# Mutating a minibinder against 2-iminobutanoate/2-iminopropanoate deaminase

An arginine on one of the target's helices marks this site, offering both a positive charge and a long stem to pack against. The target is a bacterial 2-iminobutanoate/2-iminopropanoate deaminase, and the binder is a 63-residue miniprotein that meets it mainly through strands and loops. All structures and outcomes here come from a structural model, so they are plausible predictions that no measurement has checked.

Target sequence: MKVVHSDKAPKALGPYAQAIETNGMIFCSGQTGIDPATNTLVDGLEAQTRQVLSNLGVVLQEAGSSPSRVIKTTVFLADMQDFPVMNEIYGEFFGEHKPARTTVQVAGLPLDARVEIECIALAG

Starting binder: GREELKLTVELENFVVKTFYEERNGKPAYGLWAKKKGAEAVTDVYIAESEEEFREIIEELARQ

Here is the predicted structure of the unmutated complex.
């Protein structure tokens, strides 16, 4: 088991790793739209979604993986009405690659974030 | 305005989507680089300065 850590992603806010690599797979913790430079949540759904995906991307890259190796995502939304905007940006990030995906509305997210995404990927 | 801070930069071997935001007086640049022929973004960067942003673009252009 290998702990994955990137200084280019937000510092963990609690007792968890950014990702764990084991058995040829990478299990990434959910990311919110925290800007790693300021450690603050960015404003707005579109900016938060781009930041979430960027944070996941740098963690994957640190592990030697990439977005094309993601096999499962889970998208947590504070409000399902945000789905179309999230989905468009998600599509820009993954392109023609299509991970298995679950999307759910939740009662709340850390820091009152509007979106959180976690993923599982194949190791590099 | 800030709504116009998304740009696409085409390099020899990459298409790079960039997005800029200024937060608390500090720049934040996201870069999603896709190697031509790839299905998804292949390289992800978050730059904290214009200098770092330019260095990333120049490095991708050399690849």
């Amino acid at each position: 088991m290998k702990v994955v850590h990137s200084d280019k992603a937000p510092k963990a806010l609690g007792p968890y790793a950014q990702a764990i690599e084991t058995n040829g797979m990478i299990f990434c913790s959910g990311q919110t739209g925290i800007d790693p430079a300021t450690n603050t949540l960015v404003d707005g759904l579109e900016a938060q979604t781009r930041q979430v995906l960027s944070n996941l991307g740098v963690v994957l890259q640190e592990a030697g993986s990439s977005p094309s190796r993601v096999i499962k995502t889970t998208v947590f939304l504070a409000d399902m009405q945000d789905f179309p905007v999230m989905n468009e940006i998600y599509g820009e990030f993954f392109g023609e690659h299509k991970p298995a995906r679950t999307t759910v509305q939740v009662a709340g997210l850390p820091l009152d974030a509007r979106v959180e995404i976690e993923c599982i990927a194949l190791a590099g | 305005g800030r709504e116009e801070l998304k740009l696409t930069v085409e390099l020899e071997n990459f298409v790079v989507k960039t997005f800029y935001e200024e937060r608390n007086g500090k720049p934040a640049y996201g870069l999603w680089a896709k190697k031509k022929g790839a299905e998804a973004v292949t390289d992800v960067y978050i730059a904290e300065s214009e200098e770092e942003f330019r260095e990333i673009i120049e490095e991708l252009a050399r690849q």

The arginine is target R50, and binder F19 and W32 both rest against it. Each mutant is made from the current lead, which at first is the starting binder.

## 1. V41F

Binder V41 sits in a loop, touching target P67 and F93 and sharing a backbone hydrogen bond with F93. What V41F does to predicted binding, relative to the current lead, is reduce it. The mutant has no reliable placement on the target, so there are no contacts to explain the loss. V41 stays.

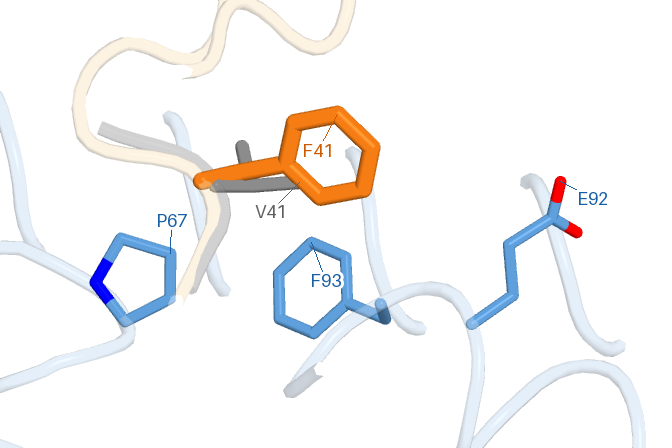
V41F near target P67, E92 and F93, with the old side chain in gray, the new one in orange and target residues in blue. Dashes in these pictures mark polar contacts in a single prediction; only those that persist from model to model count as bonds in the text.

## 2. W32E

Binder W32, on strand 3, lies against target R50, L53, I89, E92 and F93 and hydrogen-bonds to S54. Introduced into this binder, W32E is a large setback for modelled binding, and no dependable complex emerges. A charged carboxylate is probably a poor substitute for a broad ring on this largely nonpolar patch. The mutation is dropped.

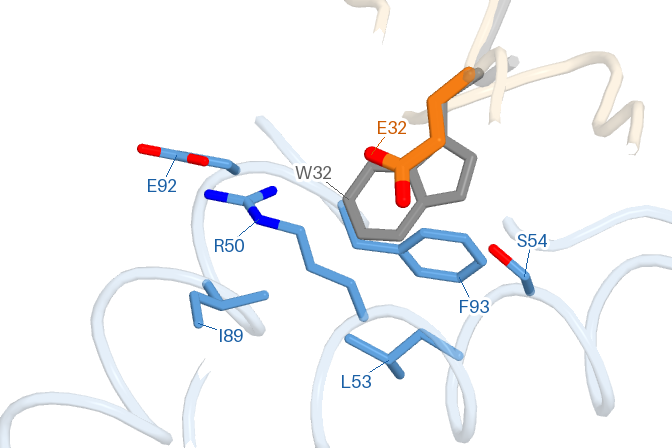
W32E among target R50, L53, S54, I89, E92 and F93.

## 3. D43Q/E48H

Binder D43, on strand 4, only grazes target Q61, while loop residue E48 rests on target A37. The prediction for D43Q/E48H is greatly improved binding, and this mutant becomes the current lead.

Q43 remains peripheral. H48 keeps the A37 contact and adds a hydrogen bond to target D35, although binder R23 stops packing against D35. Replacing an acid near that aspartate with a hydrogen-bond donor plausibly helps, but the mutations arrive together and neither can claim the gain alone.

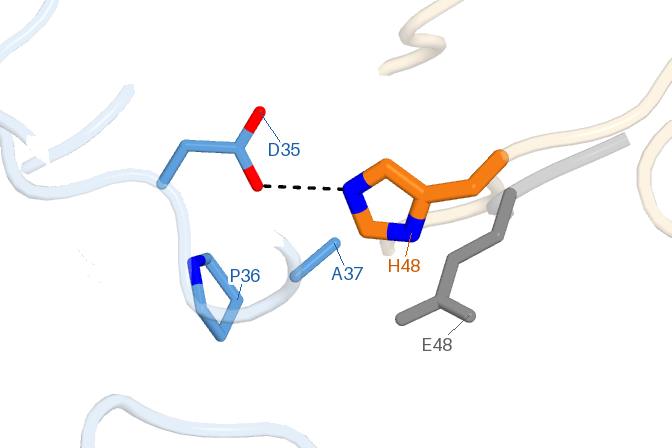
E48H beside target D35, P36 and A37.

## 4. A40E

Binder A40, in a loop, nestles against target P67, S68 and F94. Judged against the current lead, A40E confers diminished predicted binding and is set aside. E40 hydrogen-bonds to S68 and still touches F94, but leaves P67. Its binder neighbour E39 loses target H97 and sits close to the like charge of target E96. A larger, acidic residue seems to disturb how this loop sits.

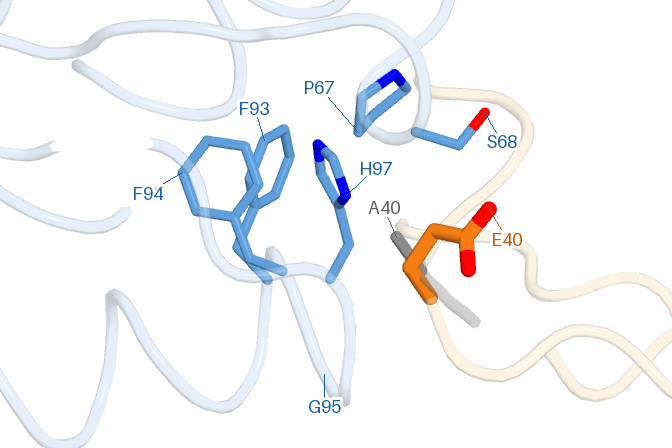
A40E with target P67, S68, F94 and H97.

## 5. W32I

This mutation puts a branched hydrocarbon in place of the binder tryptophan that spans target R50, L53, I89, E92 and F93. What W32I does to computed binding is reduce it sharply, leaving the binder's position uncertain. Hydrophobicity alone appears insufficient, perhaps because isoleucine lacks the indole's breadth and its hydrogen bond to target S54. W32 is kept.

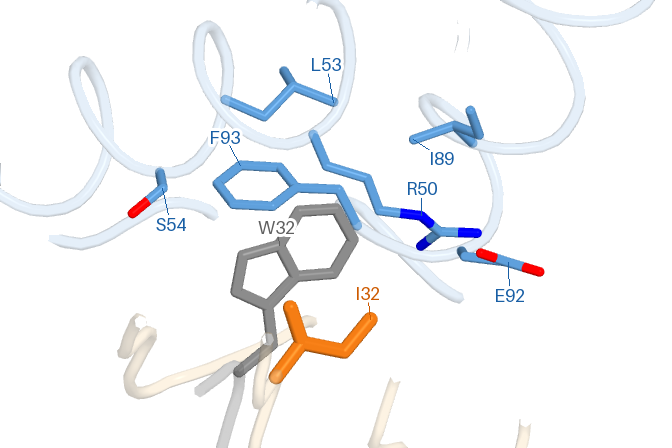
W32I among target R50, L53, S54, I89, E92 and F93.

## 6. A40D/H48N

Binder A40 contacts target P67, S68 and F94, and binder H48 engages target D35 and A37. Introduced together, A40D/H48N is a major setback for predicted binding, and neither mutation is retained.

D40 lies against target S68 and H97 and bonds to the H97 backbone, giving up P67 and F94. N48 keeps only A37. Binder E39 also loses its packing with target E96 and H97, and binder W32 parts from target I89. Either mutation, or both, could be responsible.

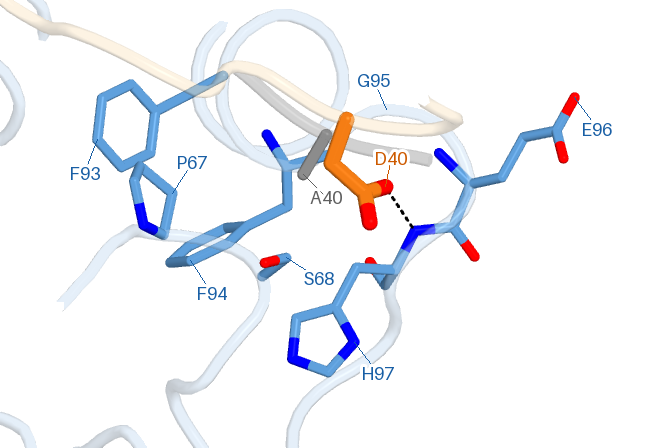
A40D with target P67, S68, F94, E96 and H97.

## 7. H48Y

Binder H48 hydrogen-bonds to target D35 and leans on A37. The model's verdict on H48Y is essentially unaltered binding. Y48 preserves both interactions and also packs against D35, as binder R23 now does. Tyrosine apparently does the same job as histidine, and the extra packing brings no clear benefit. The current lead keeps H48.

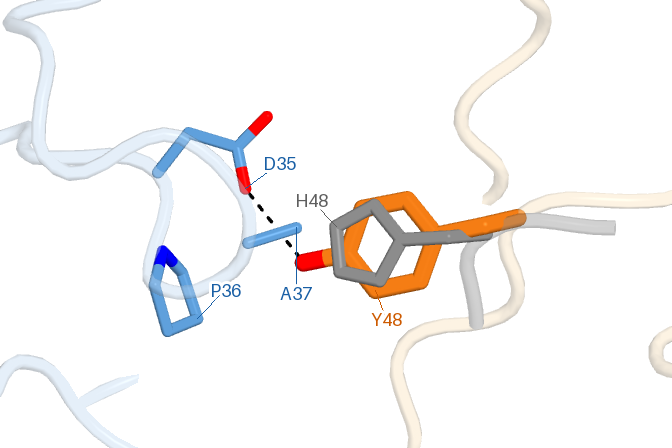
H48Y beside target D35, P36 and A37.

## 8. V44Y

Binder V44, on strand 4, fits against target S54, G57, V58 and F93, with a backbone hydrogen bond to Q61. Compared with the current lead, V44Y confers much weaker modelled binding and is discarded.

Y44 retains only S54 and V58. Binder V41 loses target P67, and binder I46 loses target P36 and S54. New links from binder K6 to target E92 and from binder A40 to target S68 do not compensate. The strand probably lies too close to the target helix at G57 to admit a large ring.

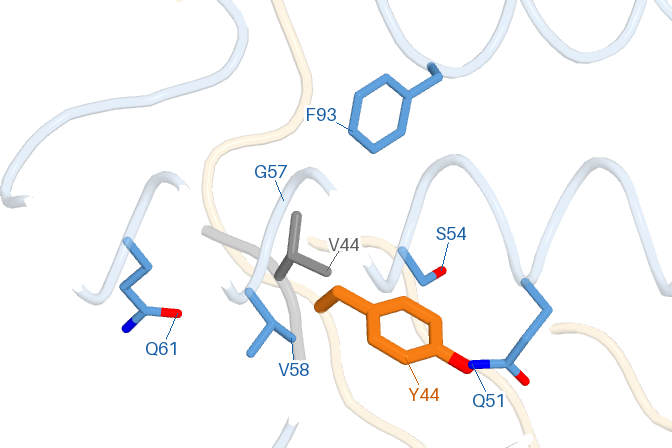
V44Y facing target S54, G57, V58, Q61 and F93.

## 9. K6R/Q43R

Binder K6, on strand 1, sits near the like charge of target R50, and binder Q43 skims target Q61. K6R/Q43R reduces predicted binding, so the current lead stands. R6 forms a salt bridge with target E46 but remains near R50, while R43 hardly engages Q61. These contacts do not explain the decline, and the mutations' effects cannot be separated.

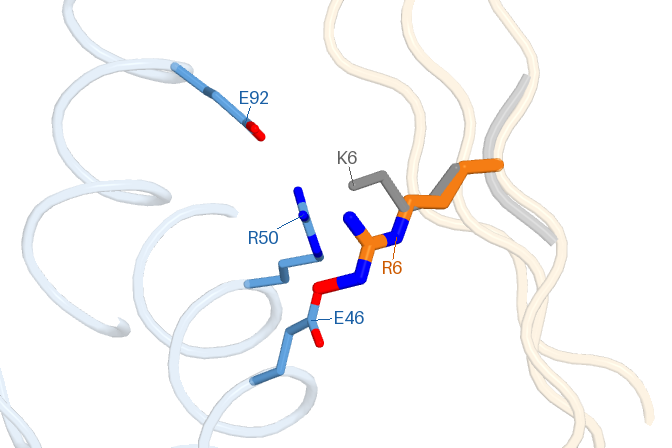
K6R with target E46, R50 and E92.

## 10. H48Q

Glutamine replaces the binder histidine that contacts target D35 and A37. In this binder, H48Q is a setback for computed binding, and H48 remains. Q48 touches A37 but makes no hydrogen bond to D35, just as with asparagine. Since histidine and tyrosine both make that bond and fare alike, it likely accounts for much of this position's value.

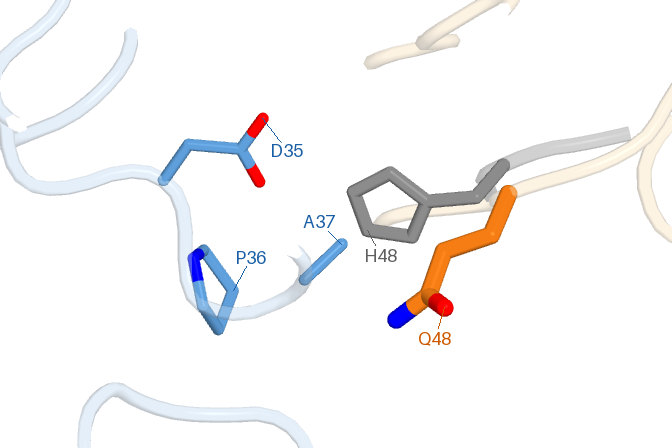
H48Q beside target D35, P36 and A37.

## 11. F19E/W32F

Binder F19, on strand 2, lies along target R50, and binder W32 covers the patch from R50 to F93. The prediction for F19E/W32F is severely impaired binding, with no trustworthy arrangement of the complex. Removing one ring and shrinking the other may strip away the packing around R50, though each mutation's share is unknown. Both are dropped.

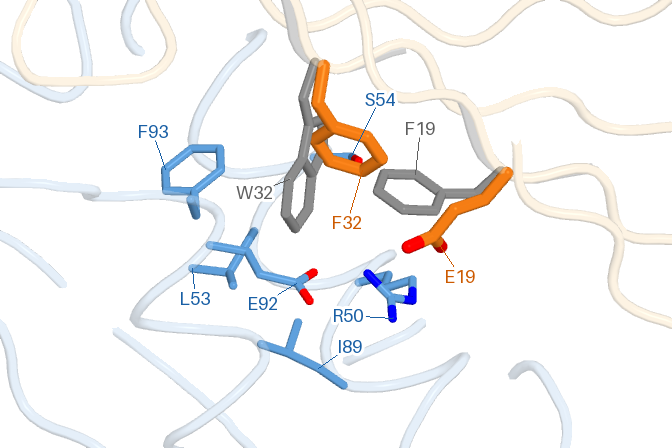
F19E/W32F laid onto the earlier design's pose, with target R50, L53, S54, I89, E92 and F93.

## 12. A40M/V41M

Binder A40 and V41 both touch target P67, with A40 also meeting S68 and F94, and V41 meeting F93. Judged against the current lead, A40M/V41M confers greatly diminished predicted binding and is not kept. The model cannot place this mutant with confidence. Adjacent long side chains may crowd the loop, but no contacts are available to confirm this.

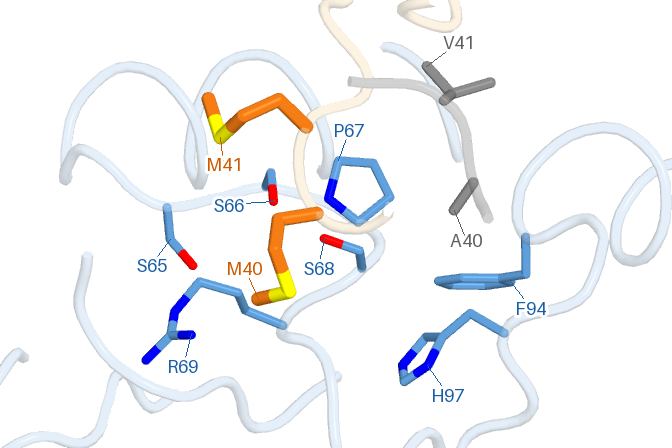
A40M/V41M superimposed on the earlier design's pose, near target S66, P67, S68, F94 and H97.

## 13. E21K

Binder E21, on strand 2, makes only glancing contact with target A47. What E21K does to modelled binding is reduce it, so E21 stays.

K21 packs against A47 and bonds to the backbone of target D43, and binder K6 pairs with target E46. However, binder R23 trades its salt bridge to target D35 and hydrogen bond to Q51 for bonds to target T40 and the L41 backbone. The new positive charge may push R23 away from more useful partners.

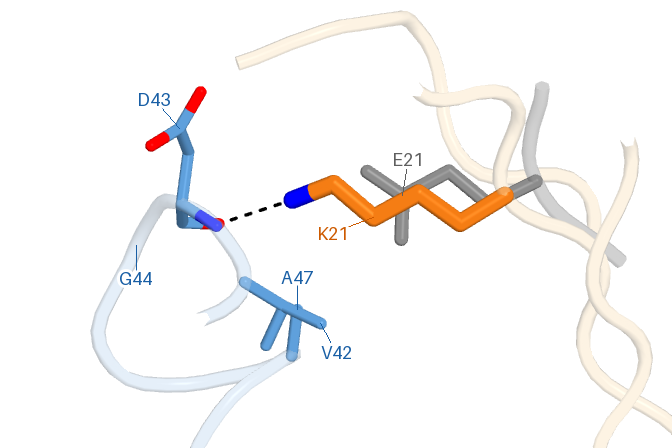
E21K near target V42, D43, G44 and A47.

## 14. G30L

Binder G30, on strand 3, has no consistent contact with the target. Introduced into this binder, G30L is an improvement for predicted binding and joins D43Q/E48H in the current lead.

L30 packs against target R50 and Q51. Binder K6 gains a salt bridge to target E92, and binder R23 again rests on target D35. Leucine probably fills space left empty beside W32, and it may also steady the strand better than glycine.

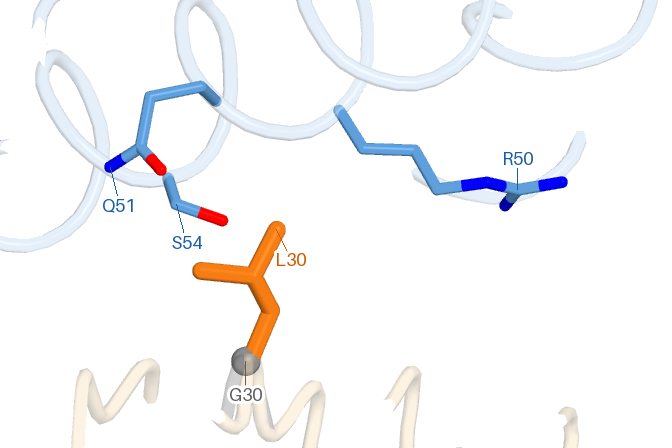
G30L facing target R50, Q51 and S54.

## 15. V41W

Binder V41 still touches target P67 and F93 and bonds to the F93 backbone. The computed result for V41W is impaired binding, and the mutation is rejected.

W41 lies on F93 and hydrogen-bonds to the backbones of target E92 and F93, but both it and binder A40 lose P67. Binder E52 gains a salt bridge with target K8, while binder E4 loses one with target R50. The indole may shift the binder's seating, though no single contact clearly explains the result.

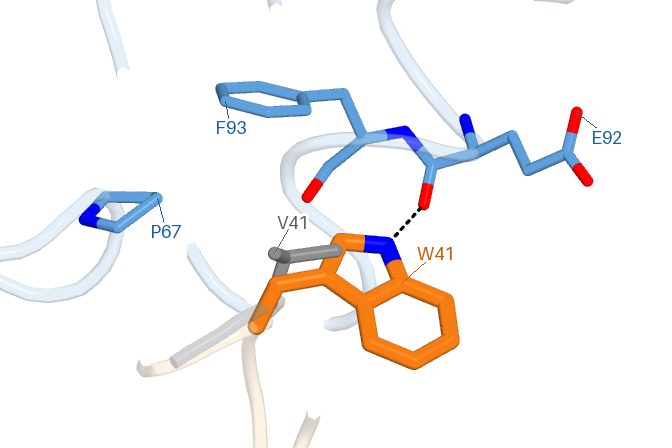
V41W near target P67, E92 and F93.

## 16. V41Y

Tyrosine now replaces the same binder valine beside target P67 and F93. Against the current lead, V41Y confers no appreciable change in predicted binding, and V41 is retained.

Y41 keeps the F93 packing without the backbone bond or P67. Binder A40 loses target P67 and F94, while binder Q43 settles against target Q61. The contacts do not show why tyrosine is tolerated when tryptophan and, in the starting binder, phenylalanine are not. Size alone cannot be the rule.

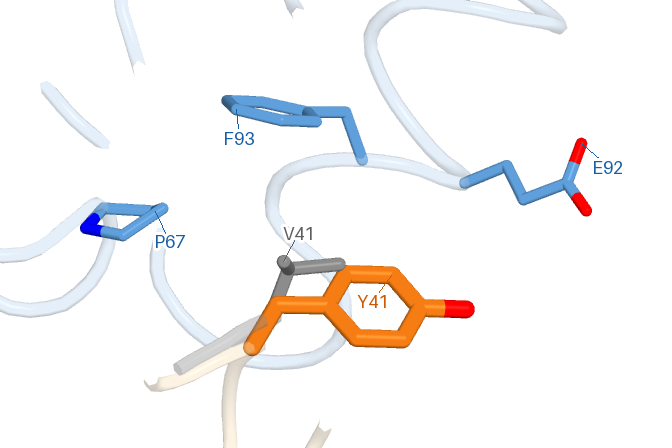
V41Y near target P67, E92 and F93.

## 17. F19R

The ring of binder F19 rests against target R50. What F19R does to expected binding is weaken it, so F19 stays. R19 still touches R50 and forms a salt bridge with target E92, but it puts positive charges side by side. Binder K6 loses its own bridge to E92, and binder L30 and I46 lose target Q51 and S54, respectively. The new bridge seems merely to replace an existing one, at the price of repulsion.

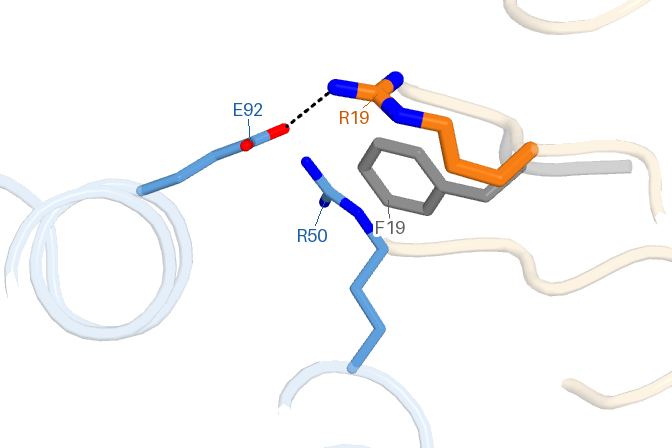
F19R with target R50 and E92.

## 18. E4M

Binder E4, in a loop, forms a salt bridge with target R50 but lies near the like charge of target E46. Introduced into this binder, E4M is an improvement for modelled binding and is carried into the current lead. M4 packs against target A47 and R50. Nonpolar contact and relief from repulsion by E46 probably outweigh the lost salt bridge.

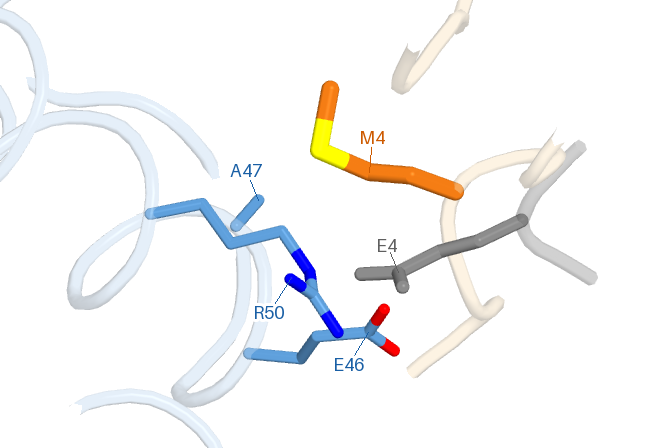
E4M beside target E46, A47 and R50.

## 19. Y45F

Binder Y45, on strand 4, just brushes target Q61. The prediction for Y45F is essentially unaltered binding. F45 is equally marginal to the interface, which suggests that the hydroxyl contributes little there. The current lead keeps Y45.

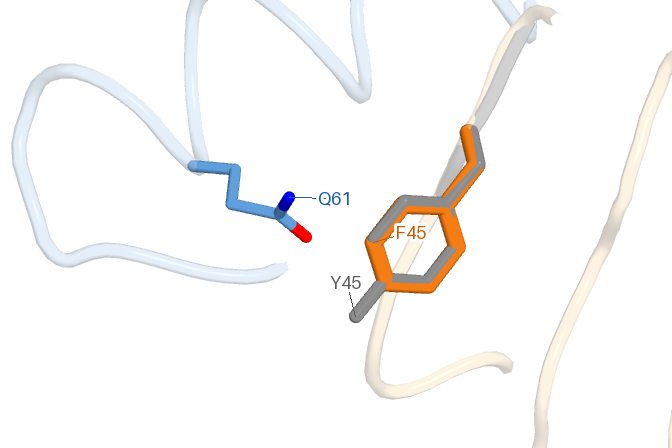
Y45F near target Q61.

## The final design

The best design overall is mutant 18, which carries E4M/G30L/D43Q/E48H. Its predicted binding is far better than the starting binder's, and its interface is modelled with confidence.

Final binder: GREMLKLTVELENFVVKTFYEERNGKPAYLLWAKKKGAEAVTQVYIAHSEEEFREIIEELARQ

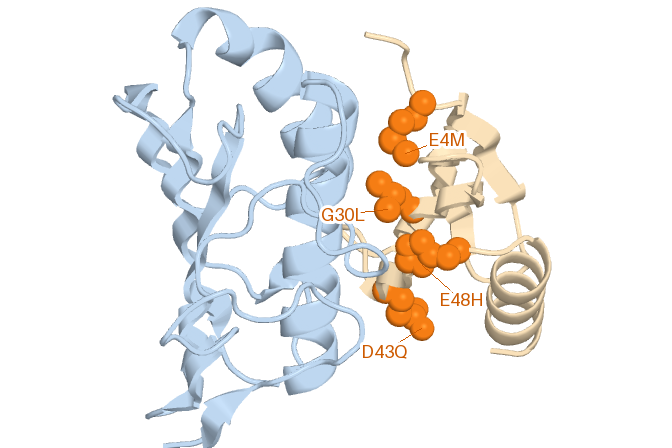
The whole final complex, with the target in pale blue, the binder in pale orange and the side chains that differ from the start as orange spheres.

## What this target wants from a binder

The predictions favor nonpolar packing around target R50. Binder W32 is central, reaching from R50 to target F93 and bonding to S54, and every mutant that replaces it fares far worse. Binder F19, L30 and M4 complete the cluster, with methionine preferred even over a salt-bridging glutamate.

At target D35, the predictions favor a side chain at binder position 48 that makes the hydrogen bond: histidine or tyrosine serves, whereas the amides miss it. Binder R23 appears best left paired with target D35 and Q51. Small side chains suit binder position 44, against the target helix, and position 40, against target P67, S68 and F94. Valine suffices at binder position 41, where tyrosine is the only tested replacement to match it, and position 45 accepts either tyrosine or phenylalanine.

The predictions disfavor acids at binder positions 32 and 40, a bulky ring at 44, and positive charge at 19 or 21. They also argue against valuing a new salt bridge or hydrogen bond in isolation, since several mutants gain one and still lose predicted binding.